Side-chain edits in a minibinder directed at a lactococcal RepB family protein

The target was a RepB family protein from Lactococcus lactis, possibly a single domain of it. Its site combined a long helical face, where leucines and a tyrosine lay among polar and acidic residues, with a loop and its charged flanks near the N-terminus. All structures and changes in binding described here came from prediction, not experiment.

Target sequence: MSKNVKTIKELADELGTNKTRISRIINKNSISTQKIKNKIVLEDNSVSLIRQYFKNETQQCLALQDKKLLEEYKAEINDLKALKMPSQDTKEEQANRVNRKRN

Starting binder sequence: SMLKIKIKILKIIVSILQFFIKILERLIKKTKSKSTYYKIRYIKYLIKRIKSHLQYFIKELEKDLKMEEEEEKKKNQ

Modelled complex:
């Protein structure tokens, strides 16, 4: 029998997030809750599940952002390898040389 | 509100990171060395990632602030 309970607000403050995010995790994953004196309280096993799902959701969102930035970085590196070094004057000068080289 | 102050501080940090990103972009235009050029691009990428993480946390705190403000309106009604 668990003697340690937390409210949704207490858990949200612990995780550095808002109550709406915790409530959504509870509903999405059908996590059990109890109601004591018109307050929703969470037992230790429910708290552990919510921590696990919150950590995974945060990690997934950050990983998607990191992957997007990594792909942008890789694309920039590949473009620069094809040009060897970016130079606006060099690119314009090369085009002029081709146009005037023989005619 | 404590949430408002925390959000303001994080936004200031994001602005400082954006300023450093712009400095690195200018250094990229001036460098002639391939090795230095790639190193500066990697540092820029790392700073962008940190900025992106902070922007995620700012969005989460703004949701909490909105919910707090809505709860306060319901109390006054």
């Amino acid at each position: 029998m668990s003697k340690n309970v937390k409210t949704i607000k207490e858990l949200a403050d612990e995780l550095g997030t808002n109550k709406t995010r915790i409530s959504r995790i509870i509903n999405k994953n059908s996590i059990s809750t109890q109601k004591i004196k018109n307050k929703i309280v969470l037992e230790d096993n429910s708290v552990s599940l919510i921590r696990q799902y919150f950590k995974n959701e945060t990690q997934q969102c950050l990983a998607l952002q990191d992957k997007k930035l990594l792909e942008e970085y890789k694309a920039e590196i590949n473009d620069l390898k094809a040009l060897k070094m970016p130079s606006q004057d060099t690119k314009e000068e090369q085009a002029n040389r081709v146009n005037r080289k023989r005619n | 509100s404590m949430l408002k102050i925390k959000i303001k501080i994080l936004k200031i940090i994001v602005s400082i990171l954006q300023f450093f990103i712009k400095i690195l972009e200018r250094l990229i235009k001036k460098t002639k060395s391939k090795s230095t050029y790639y190193k500066i691009r990697y540092i820029k990428y790392l700073i962008k990632r940190i900025k992106s993480h902070l922007q995620y946390f700012i969005k989460e705190l703004e949701k909490d602030l909105k919910m707090e403000e809505e709860e306060e309106k319901k109390k006054n009604q």

The 77-residue binder laid its second helix along the target's helical face, from T58 to K84, and reached the N-terminal region around N18 and R21. Each candidate was made from, and compared with, the best design so far, termed the reference. Edits always refer to the binder.

The first candidate, Y45F, was predicted to be harmless. Like the tyrosine, the phenylalanine rested against the target's L69, L70 and Y73, suggesting that this hydrophobic patch had no need of the hydroxyl. The starting design remained the reference.

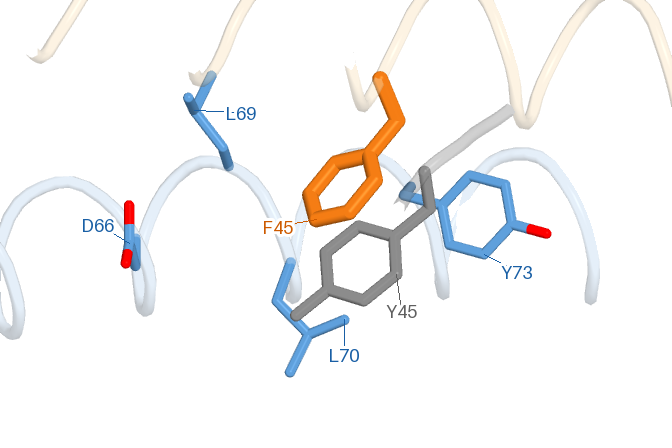
Y45F near the target's D66, L69, L70 and Y73, with the old side chain gray, the new one orange and target residues blue. Only one of the repeated predictions is pictured each time, with dashes for its possible hydrogen bonds; the text follows the consensus of the predictions, so the two can differ.

K32N+R49D ranked far worse, and the binder could no longer be placed reliably. Its loop residue K32 had made no lasting contact, whereas R49 had lain against the target's D66 and L69. An aspartate facing D66 may have been repelled, although the edits were not tested separately.

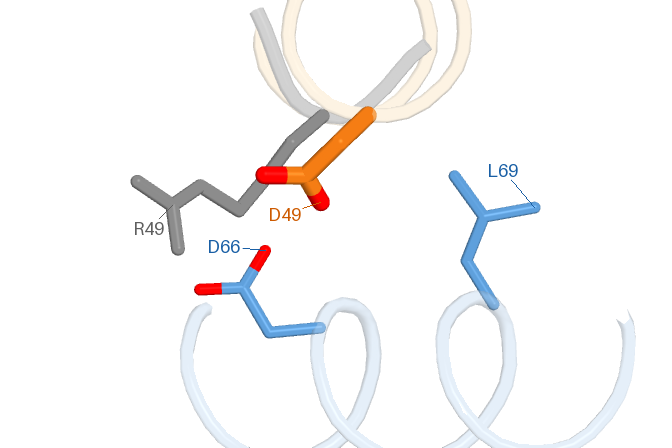
R49D beside the target's D66 and L69.

Y38E was predicted to bind more tightly and became the reference. The glutamate touched the target's I77, as the tyrosine had, so its own contacts did not explain the gain. Elsewhere, the binder's R41 exchanged the target's L80 for Y73, its K48 reached L69, and its E68 formed a hydrogen bond to T20.

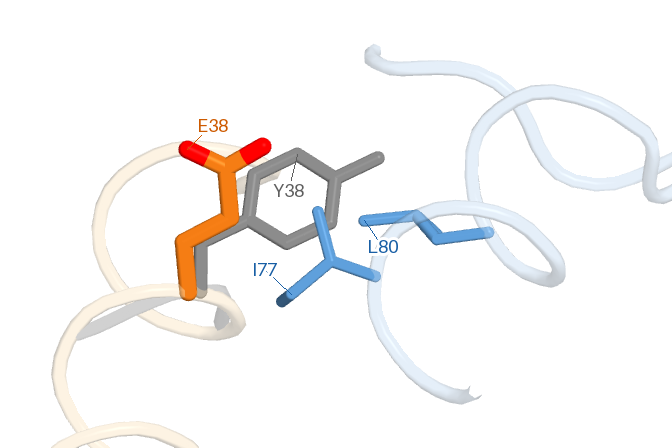
Y38E near the target's I77 and L80, with the old binder laid onto the new pose.

With K48N+D64L, predicted binding was much weaker, and no dependable pose emerged. The binder's K48 had touched the target's L69 and paired with E72. Its D64 had hydrogen-bonded to the target's N18, touched T20 and formed salt bridges with R21 and R24. Both charges went at once, so neither edit could be blamed alone.

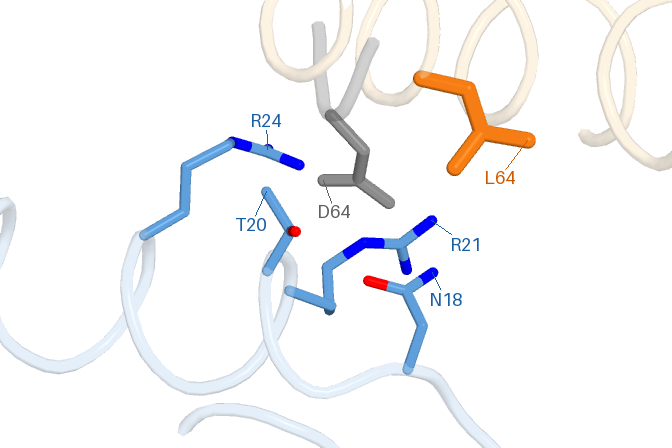
D64L, laid onto the earlier pose, near the target's N18, T20, R21 and R24.

S33H left the ranking essentially unchanged and was not kept. Neither serine nor histidine at this binder loop position maintained contact with the target, which probably accounted for the indifference.

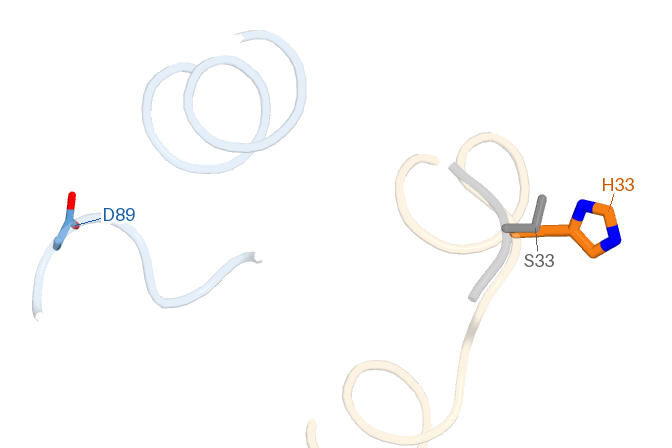
S33H and the target's D89.

Y45L+F57V was predicted to be harmless, and the reference stood. The leucine retained the target's L69 and Y73 but lost L70, while the valine gave up the phenylalanine's marginal contact with the target's T58 and L62. An aliphatic side chain thus appeared adequate at binder position 45.

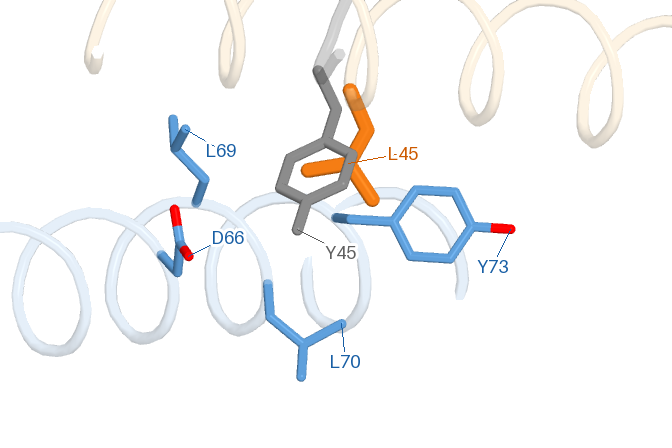
Y45L beside the target's D66, L69, L70 and Y73.

M67S was predicted to be harmful and was discarded. The methionine had lain across the target's T20, S23 and R24, whereas serine made no persistent contact and was probably too short to reach. The binder's E60 also switched its salt bridge from the target's R24 to R21.

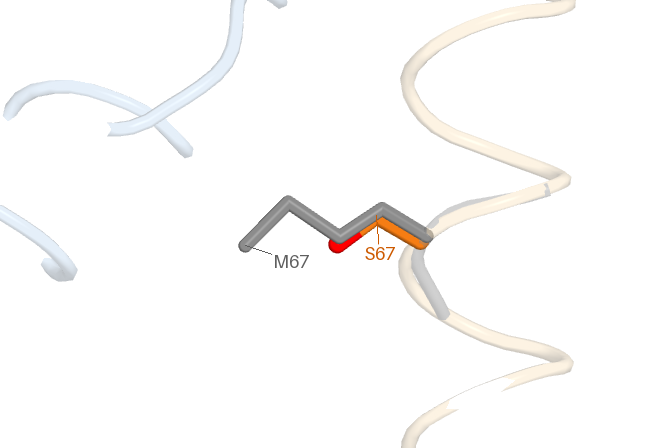
M67S, with the old binder laid onto the new pose and no target residue close enough to be drawn.

For K48M+Y56K, the modelled interface deteriorated severely, leaving the binder's position uncertain. Methionine could not reproduce the salt bridge from binder K48 to the target's E72. Lysine replaced a ring that had covered the target's T58, C61 and L62, and a flexible, charged chain plausibly suited that surface poorly. The two effects could not be separated.

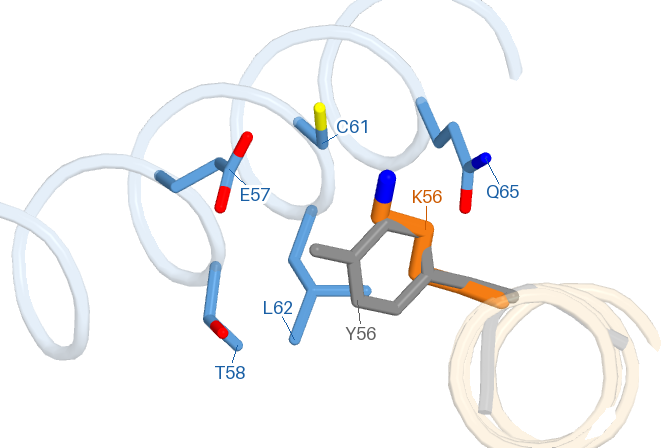
Y56K, laid onto the earlier pose, near the target's T58, C61, L62 and Q65.

E68L ranked level with the reference and was set aside. The glutamate had hydrogen-bonded to the target's T20, which the leucine only grazed. That peripheral bond seemed to contribute little.

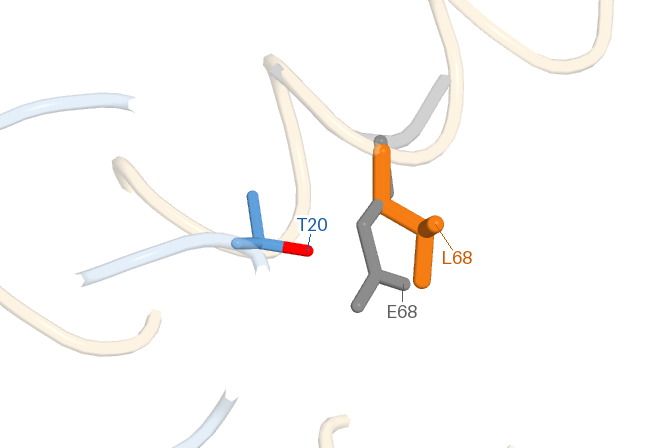
E68L beside the target's T20.

D64W+M67Y made no appreciable difference to predicted binding and was not retained. The pose moved, however. Binder position 64 left its salt bridges with the target's R21 and R24 to lie against G16 and T17, while position 67 went from the target's T20, S23 and R24 to N18 and K19. New contact with the loop may have offset the lost charge pairs.

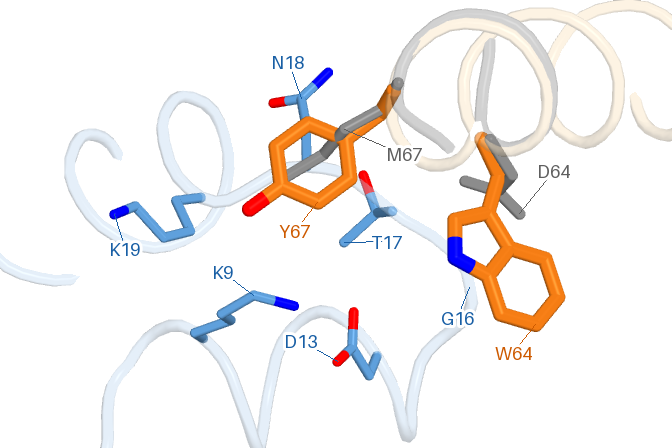
D64W+M67Y near the target's G16, T17, N18 and K19, with the old binder laid onto the new pose.

K34E+S52R was predicted to bind more weakly and was dropped. The glutamate formed a salt bridge with the target's K84, where the lysine had merely brushed L80 and K81. The arginine, however, traded the serine's hydrogen bond to the target's Q65 for contact with L69, and binder K48 lost its pairing with the target's E72. These losses may have outweighed the new bridge.

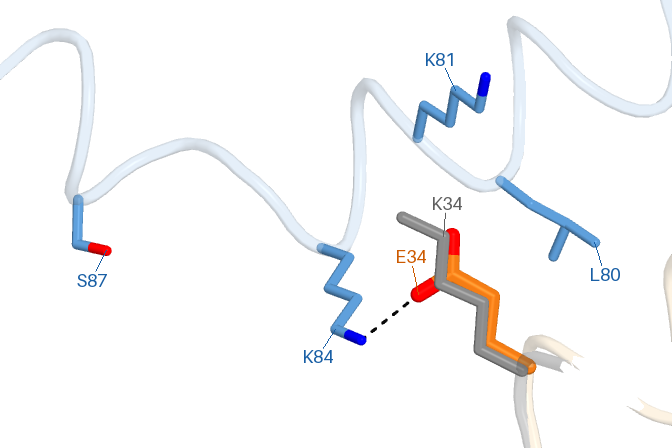
K34E near the target's L80, K81 and K84.

E38D was predicted to be neutral, so glutamate stayed. The shorter acid still touched the target's I77, suggesting that chain length mattered little between these two residues.

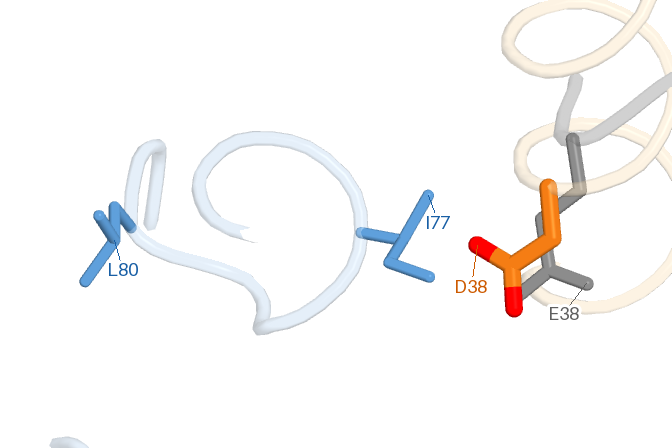
E38D beside the target's I77 and L80.

F57W ranked worse and was not adopted. The tryptophan settled against the target's T58, which the phenylalanine had only skimmed along with L62, and binder E60 gained a salt bridge to the target's R21. The contacts did not explain the decline.

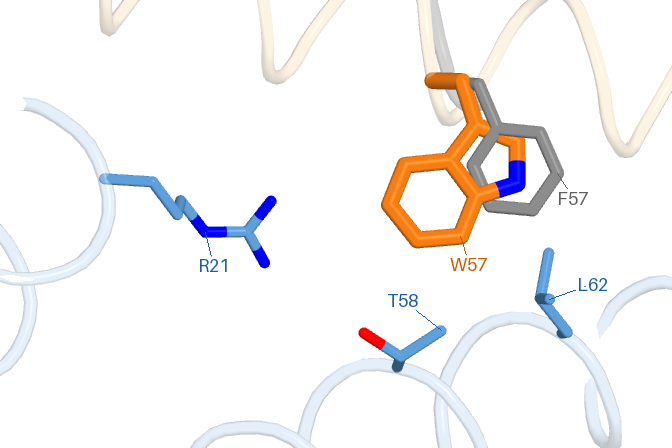
F57W near the target's R21, T58 and L62.

With R41L+D64Q, the modelled interface improved, and this candidate became the reference. The leucine kept the arginine's contacts with the target's Y73, E76 and I77, a largely hydrophobic setting, while binder K44 took over the salt bridge to E76. The pose shifted, and the glutamine hydrogen-bonded to the target's D13 and touched T17, leaving the aspartate's former partners, including R21 and R24. A neutral amide plausibly suited the acidic D13, but neither edit was isolated.

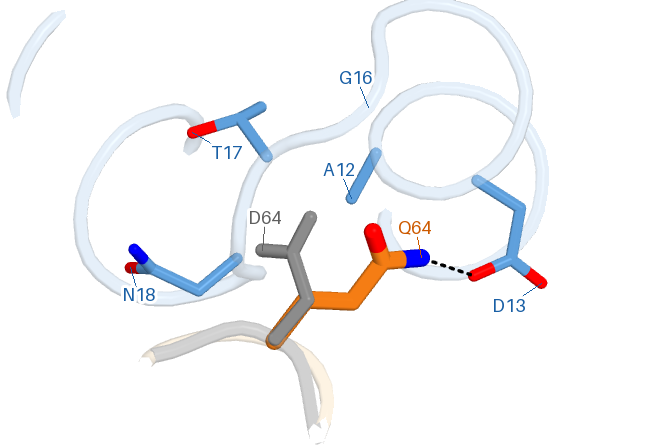
D64Q near the target's D13, G16, T17 and N18, with the old binder laid onto the new pose.

Predicted binding was weaker for Y45Q+E71R, which was rejected. The glutamine retained the target's Y73 but lost L69 and L70, consistent with a hydrophobic preference at binder position 45. The arginine abandoned the glutamate's salt bridge to the target's K19 and approached the like charge of K9. Either change could have been responsible.

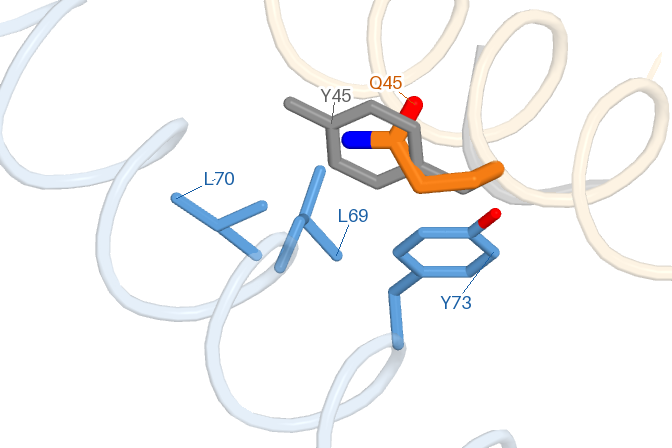
Y45Q beside the target's L69, L70 and Y73.

Y56S+E60T was predicted to be very harmful, and the reference stood. In an altered pose, the serine hydrogen-bonded to the target's Q65, but the tyrosine's cover of T58, C61 and L62 and its hydrogen bond to R21 were gone. The threonine scarcely reached the target's L15 and G16, forfeiting the glutamate's hydrogen bond to T17 and salt bridge to R21. The shorter side chains probably loosened the junction between the two parts of the site.

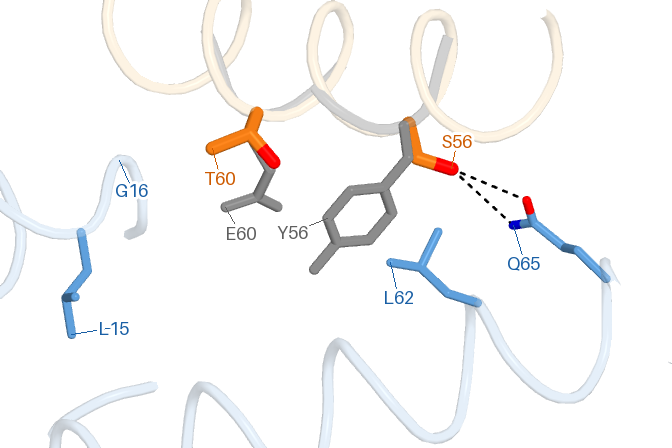
Y56S+E60T near the target's L15, G16, L62 and Q65, with the old binder laid onto the new pose.

K48E+R49Q ranked about the same as the reference and was not carried forward. The glutamate touched the target's L69 as the lysine had, and the glutamine kept the arginine's contact with the target's D66 while adding a hydrogen bond to it. In this background, neither binder position appeared to need a positive charge.

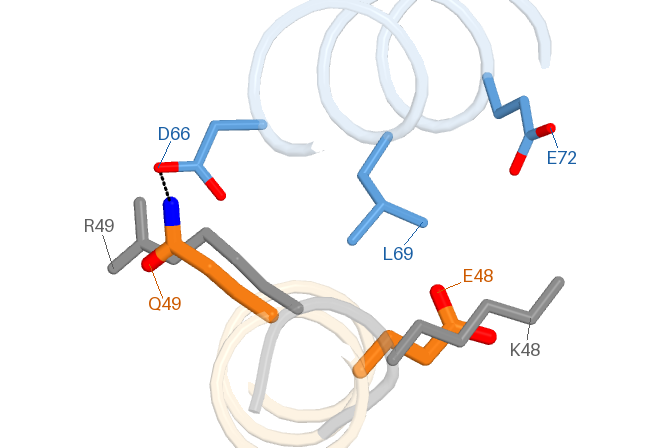
K48E+R49Q beside the target's D66, L69 and E72.

The modelled interface deteriorated with K44R+Q64F, which was discarded. The arginine preserved the salt bridge to the target's E76. The phenylalanine lay against the target's D13, G16 and T17 without the glutamine's hydrogen bond to D13, and binder E60 lost its bond to T17. These polar losses were a plausible cause, although tryptophan had been tolerated at position 64 in another background.

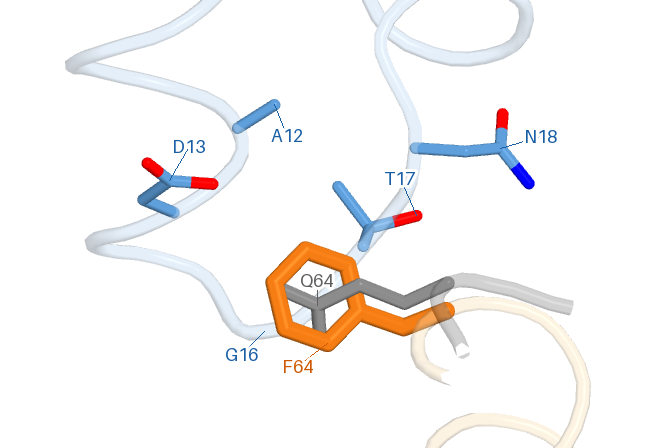
Q64F near the target's D13, G16, T17 and N18.

K30A+M67E was predicted to be helpful and became the reference. Position 30, in the binder's first helix, had no sustained target contact before or after. The glutamate kept the methionine's contact with the target's N18 and added hydrogen bonds to T20 and to the backbone of K19 and T20. Carboxylates suit the exposed backbone amides at the start of a helix, which may explain the gain, although a contribution from K30A could not be excluded.

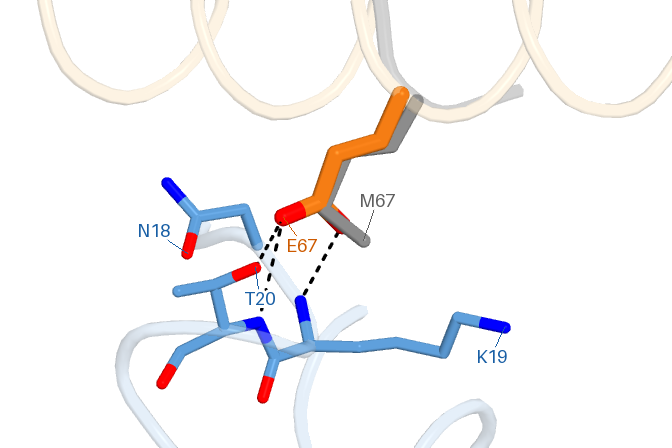
M67E beside the target's N18, K19 and T20.

This last reference was the best design overall. It carried K30A+Y38E+R41L+D64Q+M67E, ranked far better than the starting design and had a confidently predicted interface.

Final binder sequence: SMLKIKIKILKIIVSILQFFIKILERLIKATKSKSTYEKILYIKYLIKRIKSHLQYFIKELEKQLKEEEEEEKKKNQ

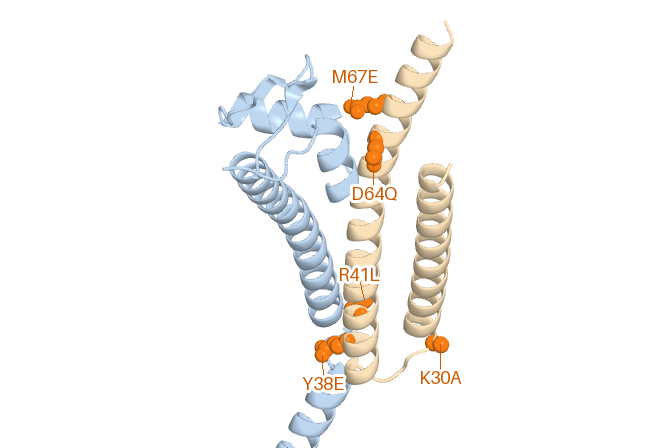
The final complex, with the target pale blue, the binder pale orange and side chains that differ from the start shown as orange spheres.

Along the target's helical face, the predictions favored a hydrophobic residue at binder position 45, whether tyrosine, phenylalanine or leucine, against the target's L69 and Y73. They also favored retaining tyrosine at 56 over the target's T58, C61 and L62, although it was only ever replaced alongside another edit. Leucine at 41, with lysine at 44 pairing with the target's E76, and an acid at 38 completed the preferred arrangement. Serine at 52 and arginine or glutamine at 49 suited the target's Q65 and D66, respectively.

Around the N-terminal loop, the predictions favored polar side chains long enough to reach their partners: glutamate at binder position 60 for the target's T17 and R21, glutamine at 64 for D13, and glutamate at 67 and 71 for the region of K19 and T20. They disfavored serine at 67 and tryptophan at 57. On the less certain evidence of paired edits, they also argued against aspartate at 49, arginine at 52 or 71, glutamine at 45, leucine or phenylalanine at 64, and loss of the ring at 56.